# Fitting a nanobody to the helix and loops of a fatty-acid binding domain

This site posed a mixed chemical problem: greasy side chains on a helix lay beside exposed backbone and charged loops. A binder had to cover the hydrophobic surface without leaving polar groups buried and unpaired. The target was a Strongyloididae protein with a cytosolic fatty-acid binding, calycin-like domain, and the binder was a nanobody. All structures here were modelled, so every effect on binding should be read as a prediction and not a measurement.

Target sequence: MVEEFAGEWIDSVFENMDEYLKEVGIGFLIRKLAKTIKDKCIMKIEGDKVTLITESTFKNHTISWVMNEKTLINTIDGRKHYSIFTYENGKMIENQFPYNKGDKISTITRHIENGKLVITMECNGVKAIATYTRA

Starting nanobody: QVQLVESGGGSVQAGGSLRLSCAASGYTDNNYVMAWFRQAPGKGDERVAVIFTSDGATNYADSVKGRFTISQDNAKNTVYLQMNSLKPEDTALYYCASGYVVRRPGSHVNWGQGTQVTVSS

This is the structural model for those sequences.
């Protein structure tokens, strides 16, 4: 159930994030700034509506979606895409669609593993992983 | 095509204020960032402040929070750094940088030449 993701997630650990951001097309200045980010995520769930709040040392950001409905997403780094979030087999899967023709998109998967939130991000075969501990 | 021109540096006594400016030209949309960095003698570069031009979001180094404010004037394509309650440890070469959030063919991070800030005790 998507409710398992609810709560506050802290102590982020990132793997291969710079290469993923580079593949997504994020410029060097933003990637330079991102290397020192510490963040937490707060996920609030009200029925099938999910709100994700990211609080970081560089920028705070909030997005909301309704599960299984196409939603326009504004990313923390200033990109836009459409997303449909689905849930199956313990995983919440974000399927992204381009806002403009040619925009790069990712598949983002979230699951709980050993009490930790694991986020897998993949664009054109380049994969990054973010891991959070429940507060 | 993108050019950055800095101004506003100088000497001031501790506790004083200075306002730095970074004028940008050549951007074709507002999906870029402007950042102030500083380099003190014997130290590496320190990110001082960042502004996202698309939504006005800002970020600061812990060492300057509450004393420095980054802002933008869209009519002048200019970013400012208001520096209050200056301390001798703020003495550095301050320079601005800019770049598109999403890379574009032929685009690069742009750097200003820098402006010296000297804070005497």
């Amino acid at each position: 159930m998507v409710e398992e993701f609810a709560g506050e997630w802290i102590d982020s650990v990132f793997e291969n994030m710079d290469e993923y951001l580079k593949e997504v097309g994020i410029g060097f200045l933003i990637r330079k700034l991102a290397k020192t980010i510490k963040d937490k995520c707060i996920m609030k769930i009200e029925g099938d509506k999910v709100t994700l709040i990211t609080e970081s040392t560089f920028k705070n950001h909030t997005i909301s979606w309704v599960m299984n409905e196409k939603t326009l997403i504004n990313t923390i780094d200033g990109r836009k895409h459409y997303s449909i979030f689905t849930y199956e087999n313990g995983k919440m899967i974000e399927n992204q669609f381009p806002y403009n023709k040619g925009d790069k998109i990712s598949t983002i998967t979230r699951h709980i593993e050993n009490g930790k939130l694991v986020i897998t991000m993949e664009c054109n075969g380049v994969k990054a992983i973010a891991t959070y501990t429940r507060a | 095509q993108v050019q950055l021109v800095e101004s506003g540096g100088g000497s001031v006594q501790a506790g004083g204020s200075l306002r730095l400016s970074c004028a940008a030209s050549g951007y074709t949309d507002n999906n870029y960032v402007m950042a102030w960095f500083r380099q003190a003698p014997g130290k590496g570069d320190e990110r001082v402040a960042v502004i996202f031009t698309s939504d006005g979001a800002t970020n600061y180094a812990d060492s300057v929070k509450g004393r420095f404010t980054i802002s933008q004037d869209n009519a002048k394509n200019t970013v400012y750094l208001q520096m209050n309650s200056l301390k001798p440890e703020d003495t550095a070469l301050y320079y601005c940088a800019s770049g598109y959030v999403v890379r574009r063919p032929g685009s690069h991070v742009n750097w200003g030449q820098g402006t010296q800030v000297t804070v005497s005790s």

Residues are numbered sequentially along each chain, not by an antibody scheme, and all mutations belong to the binder.

At the start, binder Val33, Phe37, Arg47, Val50, Ala97 and Val109 covered the target helix around Leu29, Ile30 and Leu33. CDR2 met the target's Thr57–Lys59 loop, while CDR3 ran along its Gly25–Gly27 backbone and reached Asp77 and Arg79. This nanobody served as the first working design, and each candidate was compared with the working design of the moment.

## The flanks of the target helix

N31L/G99R was disfavored by the calculation. Binder Asn31 in CDR1 had only grazed target Gly78, and Gly99 in CDR3 had grazed target Leu29. The candidate could not be placed reliably, so its contacts were unknown. Arginine may have been too bulky beside the helix, but the leucine could also have been responsible.

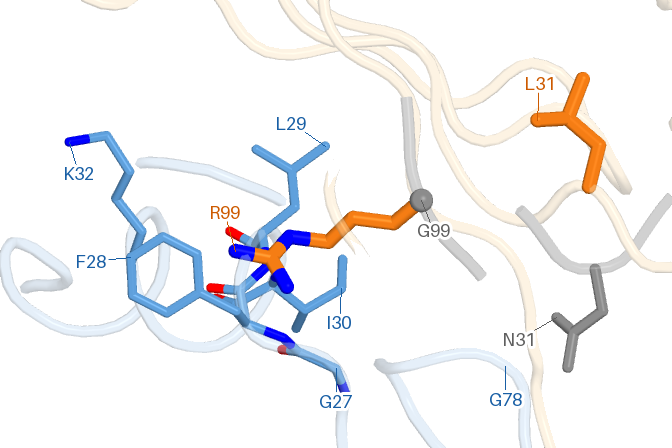
N31L/G99R laid onto the earlier pose near target Leu29 and Gly78, with old side chains gray, new ones orange and target residues blue. In every panel, a dashed line is a polar contact in that particular model; a bond that most other predictions lack is treated as absent in the text.

With T53I/A57S, both in CDR2, the modelled interface improved. Position 53 made no steady contact as either residue, serine lay against target Lys59 as alanine had, and binder Arg47 lost touch with target Phe58. These contacts did not explain the gain. The pair entered the working design.

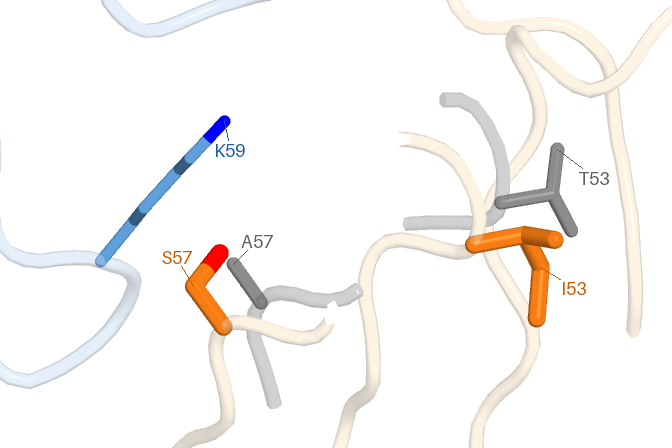
T53I/A57S, shown with target Lys59.

The calculation disfavored V101I/R103P in CDR3. Isoleucine preserved valine's backbone hydrogen bond to target Gly27 and its packing on Ile30 and Asp77. Binder Arg103 had bonded to the backbone of target Lys22 and Gly25, whereas proline merely rested on Gly27. Proline has no backbone NH to donate, a plausible cost here, though it was not tested alone.

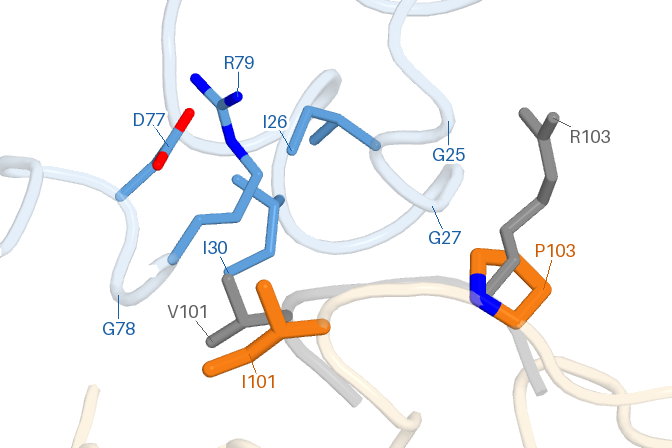
V101I/R103P beside target Gly25, Gly27, Ile30 and Asp77.

## CDR2 and the Phe58 patch

T58V/N59Y was favored by the calculation and became the working design. Binder position 58 still only brushed target Phe58. Tyr59 gave up asparagine's hydrogen bond to the target Thr57 backbone but packed across Leu33, Thr57 and Phe58. Binder Arg47 gained a bond to the target Lys32 backbone, while Val50 left Leu33. A ring spanning helix and loop probably suited this hydrophobic patch.

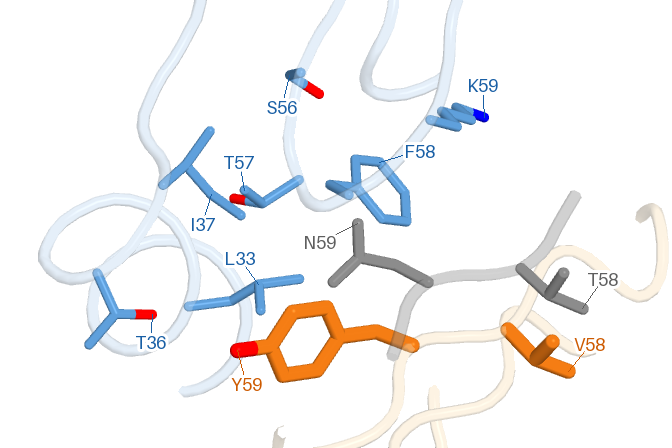
T58V/N59Y among target Leu33, Thr57 and Phe58.

The modelled interface deteriorated sharply with V33F/V102F, and no dependable pose emerged. Binder Val33 in CDR1 had sat on target Leu29 and Ile30, and Val102 in CDR3 on target Arg79. Either ring may have overfilled a space that accommodated valine.

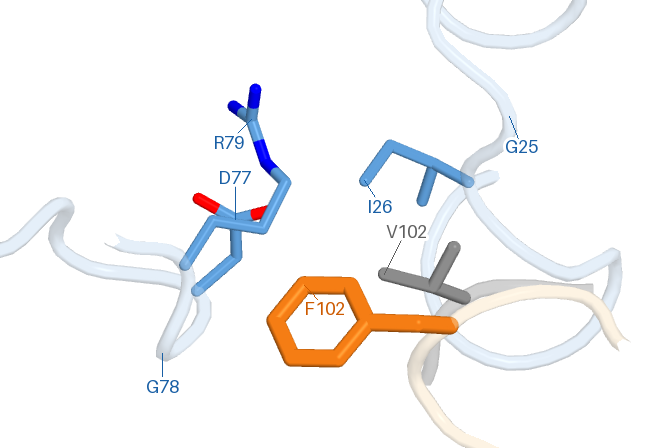
V102F laid onto the earlier pose near target Asp77, Gly78 and Arg79.

Y59F/V102I was disfavored by the calculation. Phenylalanine covered the same target residues as tyrosine, and isoleucine stayed on target Arg79. One mutation removed a hydroxyl and the other added a carbon, but the unchanged contacts did not reveal which mattered.

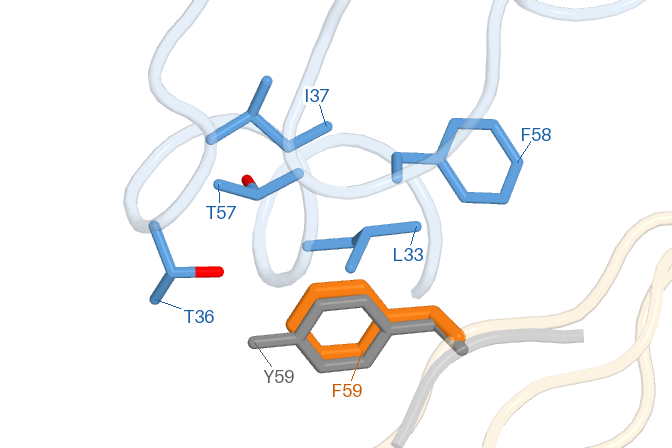
Y59F against target Leu33, Thr57 and Phe58.

Y59N/G99D left the modelled interface about level, and neither mutation was retained. Asparagine recovered its bond to the target Thr57 backbone but gave up Leu33, and binder Arg47 lost its bonds to target Lys32 and Thr36. Meanwhile, Asp99 packed on target Gly27 and Leu29 and hydrogen-bonded to the backbone of Phe28 and Leu29. A carboxylate suits the free NH groups in a helix's first turn, so a gain there may have offset the loss of the ring.

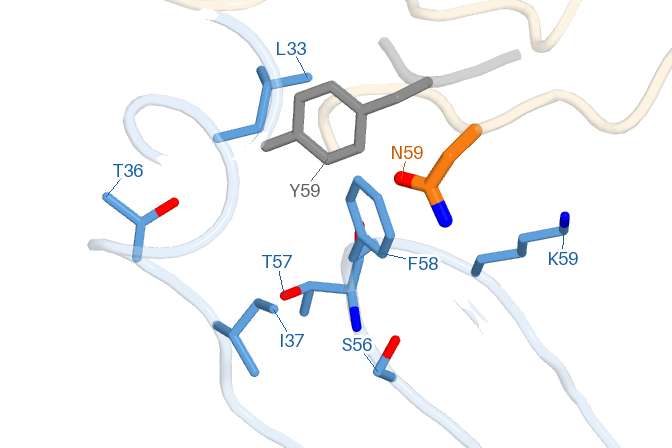
Y59N beside target Leu33, Thr57 and Phe58.

## CDR3 and the start of the helix

The calculation was essentially indifferent to Y100N/R103E, which was set aside. Position 100 only skimmed target Gly27 as either residue. Binder Arg103 had lain near the like charge of target Arg31. Glutamate formed a salt bridge with it, bonded to the Phe28 backbone and kept the Gly25 backbone bond, but lost Lys22. Exposed salt bridges compete with water, which may explain why better charge pairing brought no net gain.

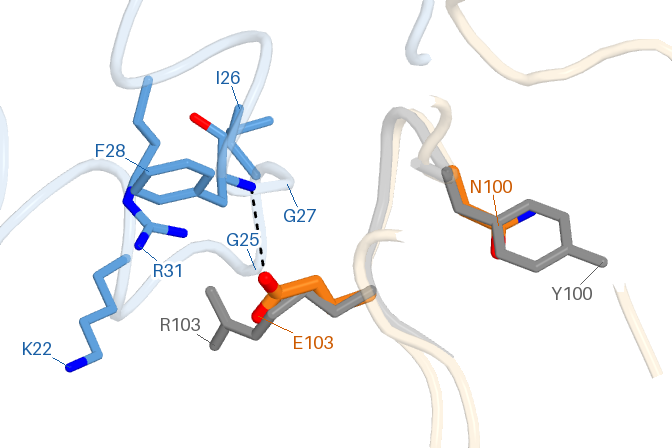
Y100N/R103E near target Lys22, Gly25, Gly27, Phe28 and Arg31.

V102P/R103Y was strongly disfavored by the calculation. The original residues had held target Arg79 and the backbone at Lys22 and Gly25, but the candidate had no trustworthy pose. Proline may have distorted this stretch of CDR3, or tyrosine may have fitted poorly.

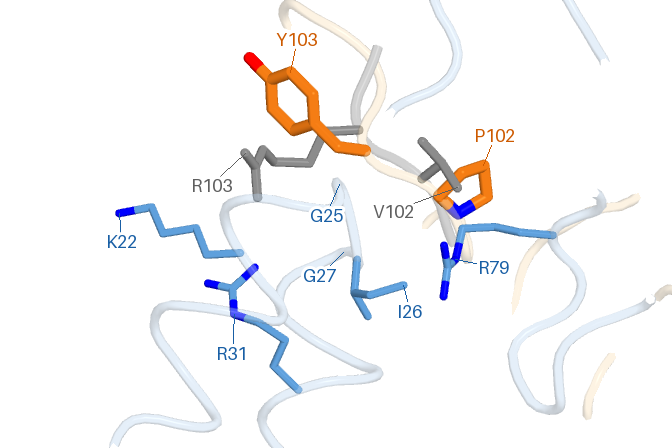
V102P/R103Y with target Lys22, Gly25, Arg31 and Arg79.

With F52L/G99D, the modelled interface improved greatly, and both mutations joined the working design. In CDR2, Phe52 had packed on target Ile30 and Phe58; leucine lay against Lys59 instead, and binder Val50 picked up Phe58. Asp99 again bonded to the backbone of target Phe28 and Leu29, while binder Arg103 no longer lay near target Lys22 or Arg31. Capping the helix while keeping Tyr59 was a plausible source of the gain, although the smaller leucine may also have let CDR2 settle.

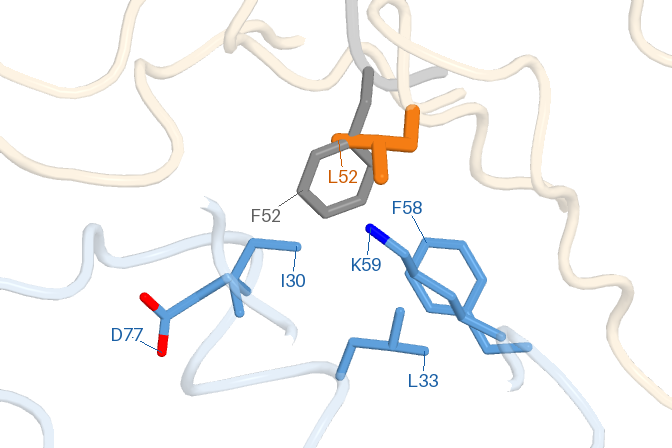
F52L among target Ile30, Phe58 and Lys59.

## The hydrophobic patch and its rim

Y59A/V101L made the modelled interface deteriorate severely. Binder Tyr59 had by then been covering target Leu33, Ile37 and Phe58, and alanine scarcely reached the patch. Binder Arg47, Val50 and Leu52 also lost contacts with target Thr36, Phe58 and Lys59, respectively. Leu101 retained valine's contacts, so removal of the ring was the likelier cause.

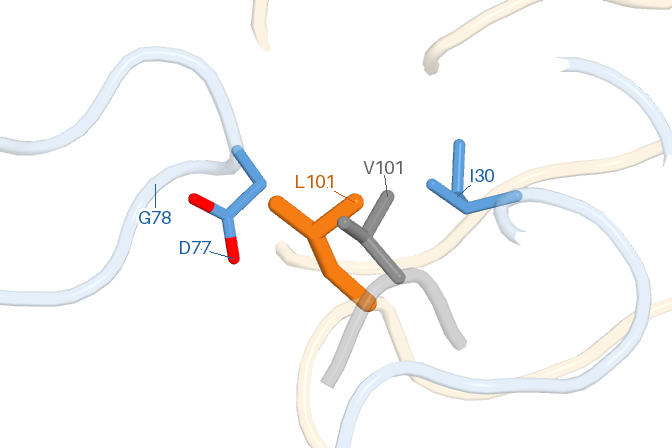
V101L beside target Ile30, Asp77 and Gly78.

The calculation disfavored S57V/V101P. Valine lay on target Phe58 as serine had. Pro101 kept the backbone bond to target Gly27, presumably through its carbonyl, but no longer packed on Ile30 or Asp77. Binder Asp99 also lost its packing on Gly27. Despite new contacts from binder Ala35 and Leu52, the reduced CDR3 packing may have told against the candidate.

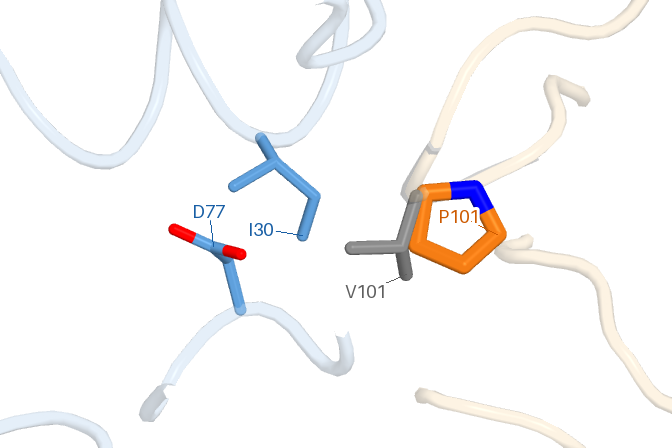
V101P near target Ile30 and Asp77.

N31S/S98Y was also disfavored by the calculation. Serine lost Asn31's faint contact with target Asp77 and Gly78, while Tyr98 in CDR3 touched target Leu29 as lightly as serine had. Binder Val50 slipped off target Phe58. These small changes offered no clear explanation.

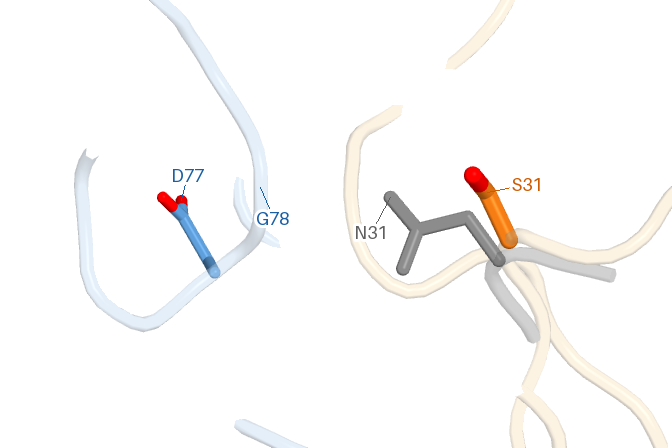
N31S near target Asp77 and Gly78.

A large deterioration of the modelled interface followed D55Y/S57Y in CDR2. Binder Asp55 had formed a salt bridge with target Lys59; Tyr55 instead packed on Gly78 and bonded to its backbone. Position 57 shifted from target Phe58 to Lys59, and binder Val50 and Tyr59 lost Phe58 and Ile37, respectively. The missing charge pair and the added bulk could both have unsettled the loop.

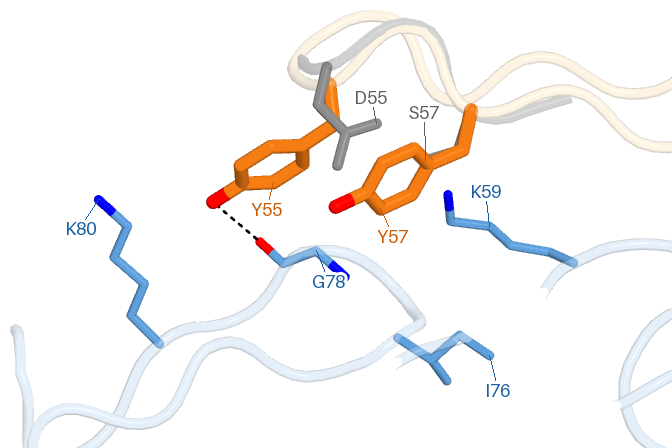
D55Y/S57Y near target Lys59 and Gly78, with the old binder laid onto the new pose.

V102Q/R103S produced no appreciable change in the modelled interface and was not adopted. Glutamine stayed on target Arg79 and added a hydrogen bond to the Asp77 backbone. Serine lost arginine's packing on target Gly25 and Gly27 but kept the backbone bond to Gly25. This suggested that the main chain mattered more than the side chain at binder position 103.

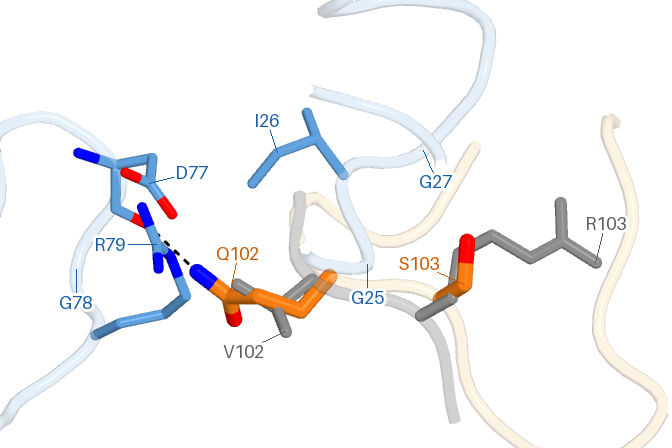
V102Q/R103S beside target Gly25, Gly27, Asp77 and Arg79.

## The whole interface

The best design overall carried F52L/T53I/A57S/T58V/N59Y/G99D. The calculation strongly favored it over the starting nanobody and placed it on the target with confidence.

Final nanobody: QVQLVESGGGSVQAGGSLRLSCAASGYTDNNYVMAWFRQAPGKGDERVAVILISDGSVYYADSVKGRFTISQDNAKNTVYLQMNSLKPEDTALYYCASDYVVRRPGSHVNWGQGTQVTVSS

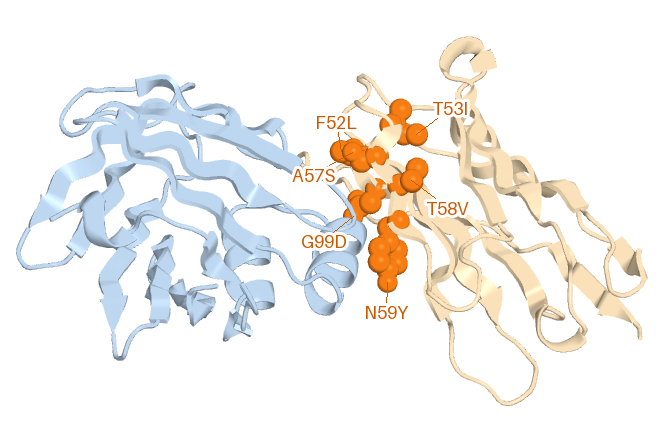
The final complex, with the target pale blue, the binder pale orange and side chains that differ from the start as orange spheres.

## What this target wants from a binder

The predictions favored hydrophobic cover for the helix and polar partners at its edges. Binder Tyr59 spanned target Leu33, Ile37 and Phe58, while Asp99 met the exposed backbone at the helix's start. Binder Val33, Phe37, Ala97 and Val109 surrounded target Leu29, and Arg47 lay on Leu33 and bonded to Thr36.

In CDR2, the favored arrangement had compact side chains at 50, 52 and 57, with acidic Asp55 facing target Lys59. In CDR3, it had Val101 on target Ile30 and backbone bonds from positions 101 and 103 to target Gly27 and Gly25. Polar replacements at 100, 102 and 103 were tolerated without a predicted gain.

The calculations argued against proline at binder positions 101–103, alanine at 59, arginine at 99, and new aromatic rings at 33, 55, 57 or 102. Because mutations always came in pairs, these preferences describe combinations, and each residue's individual share remains an inference.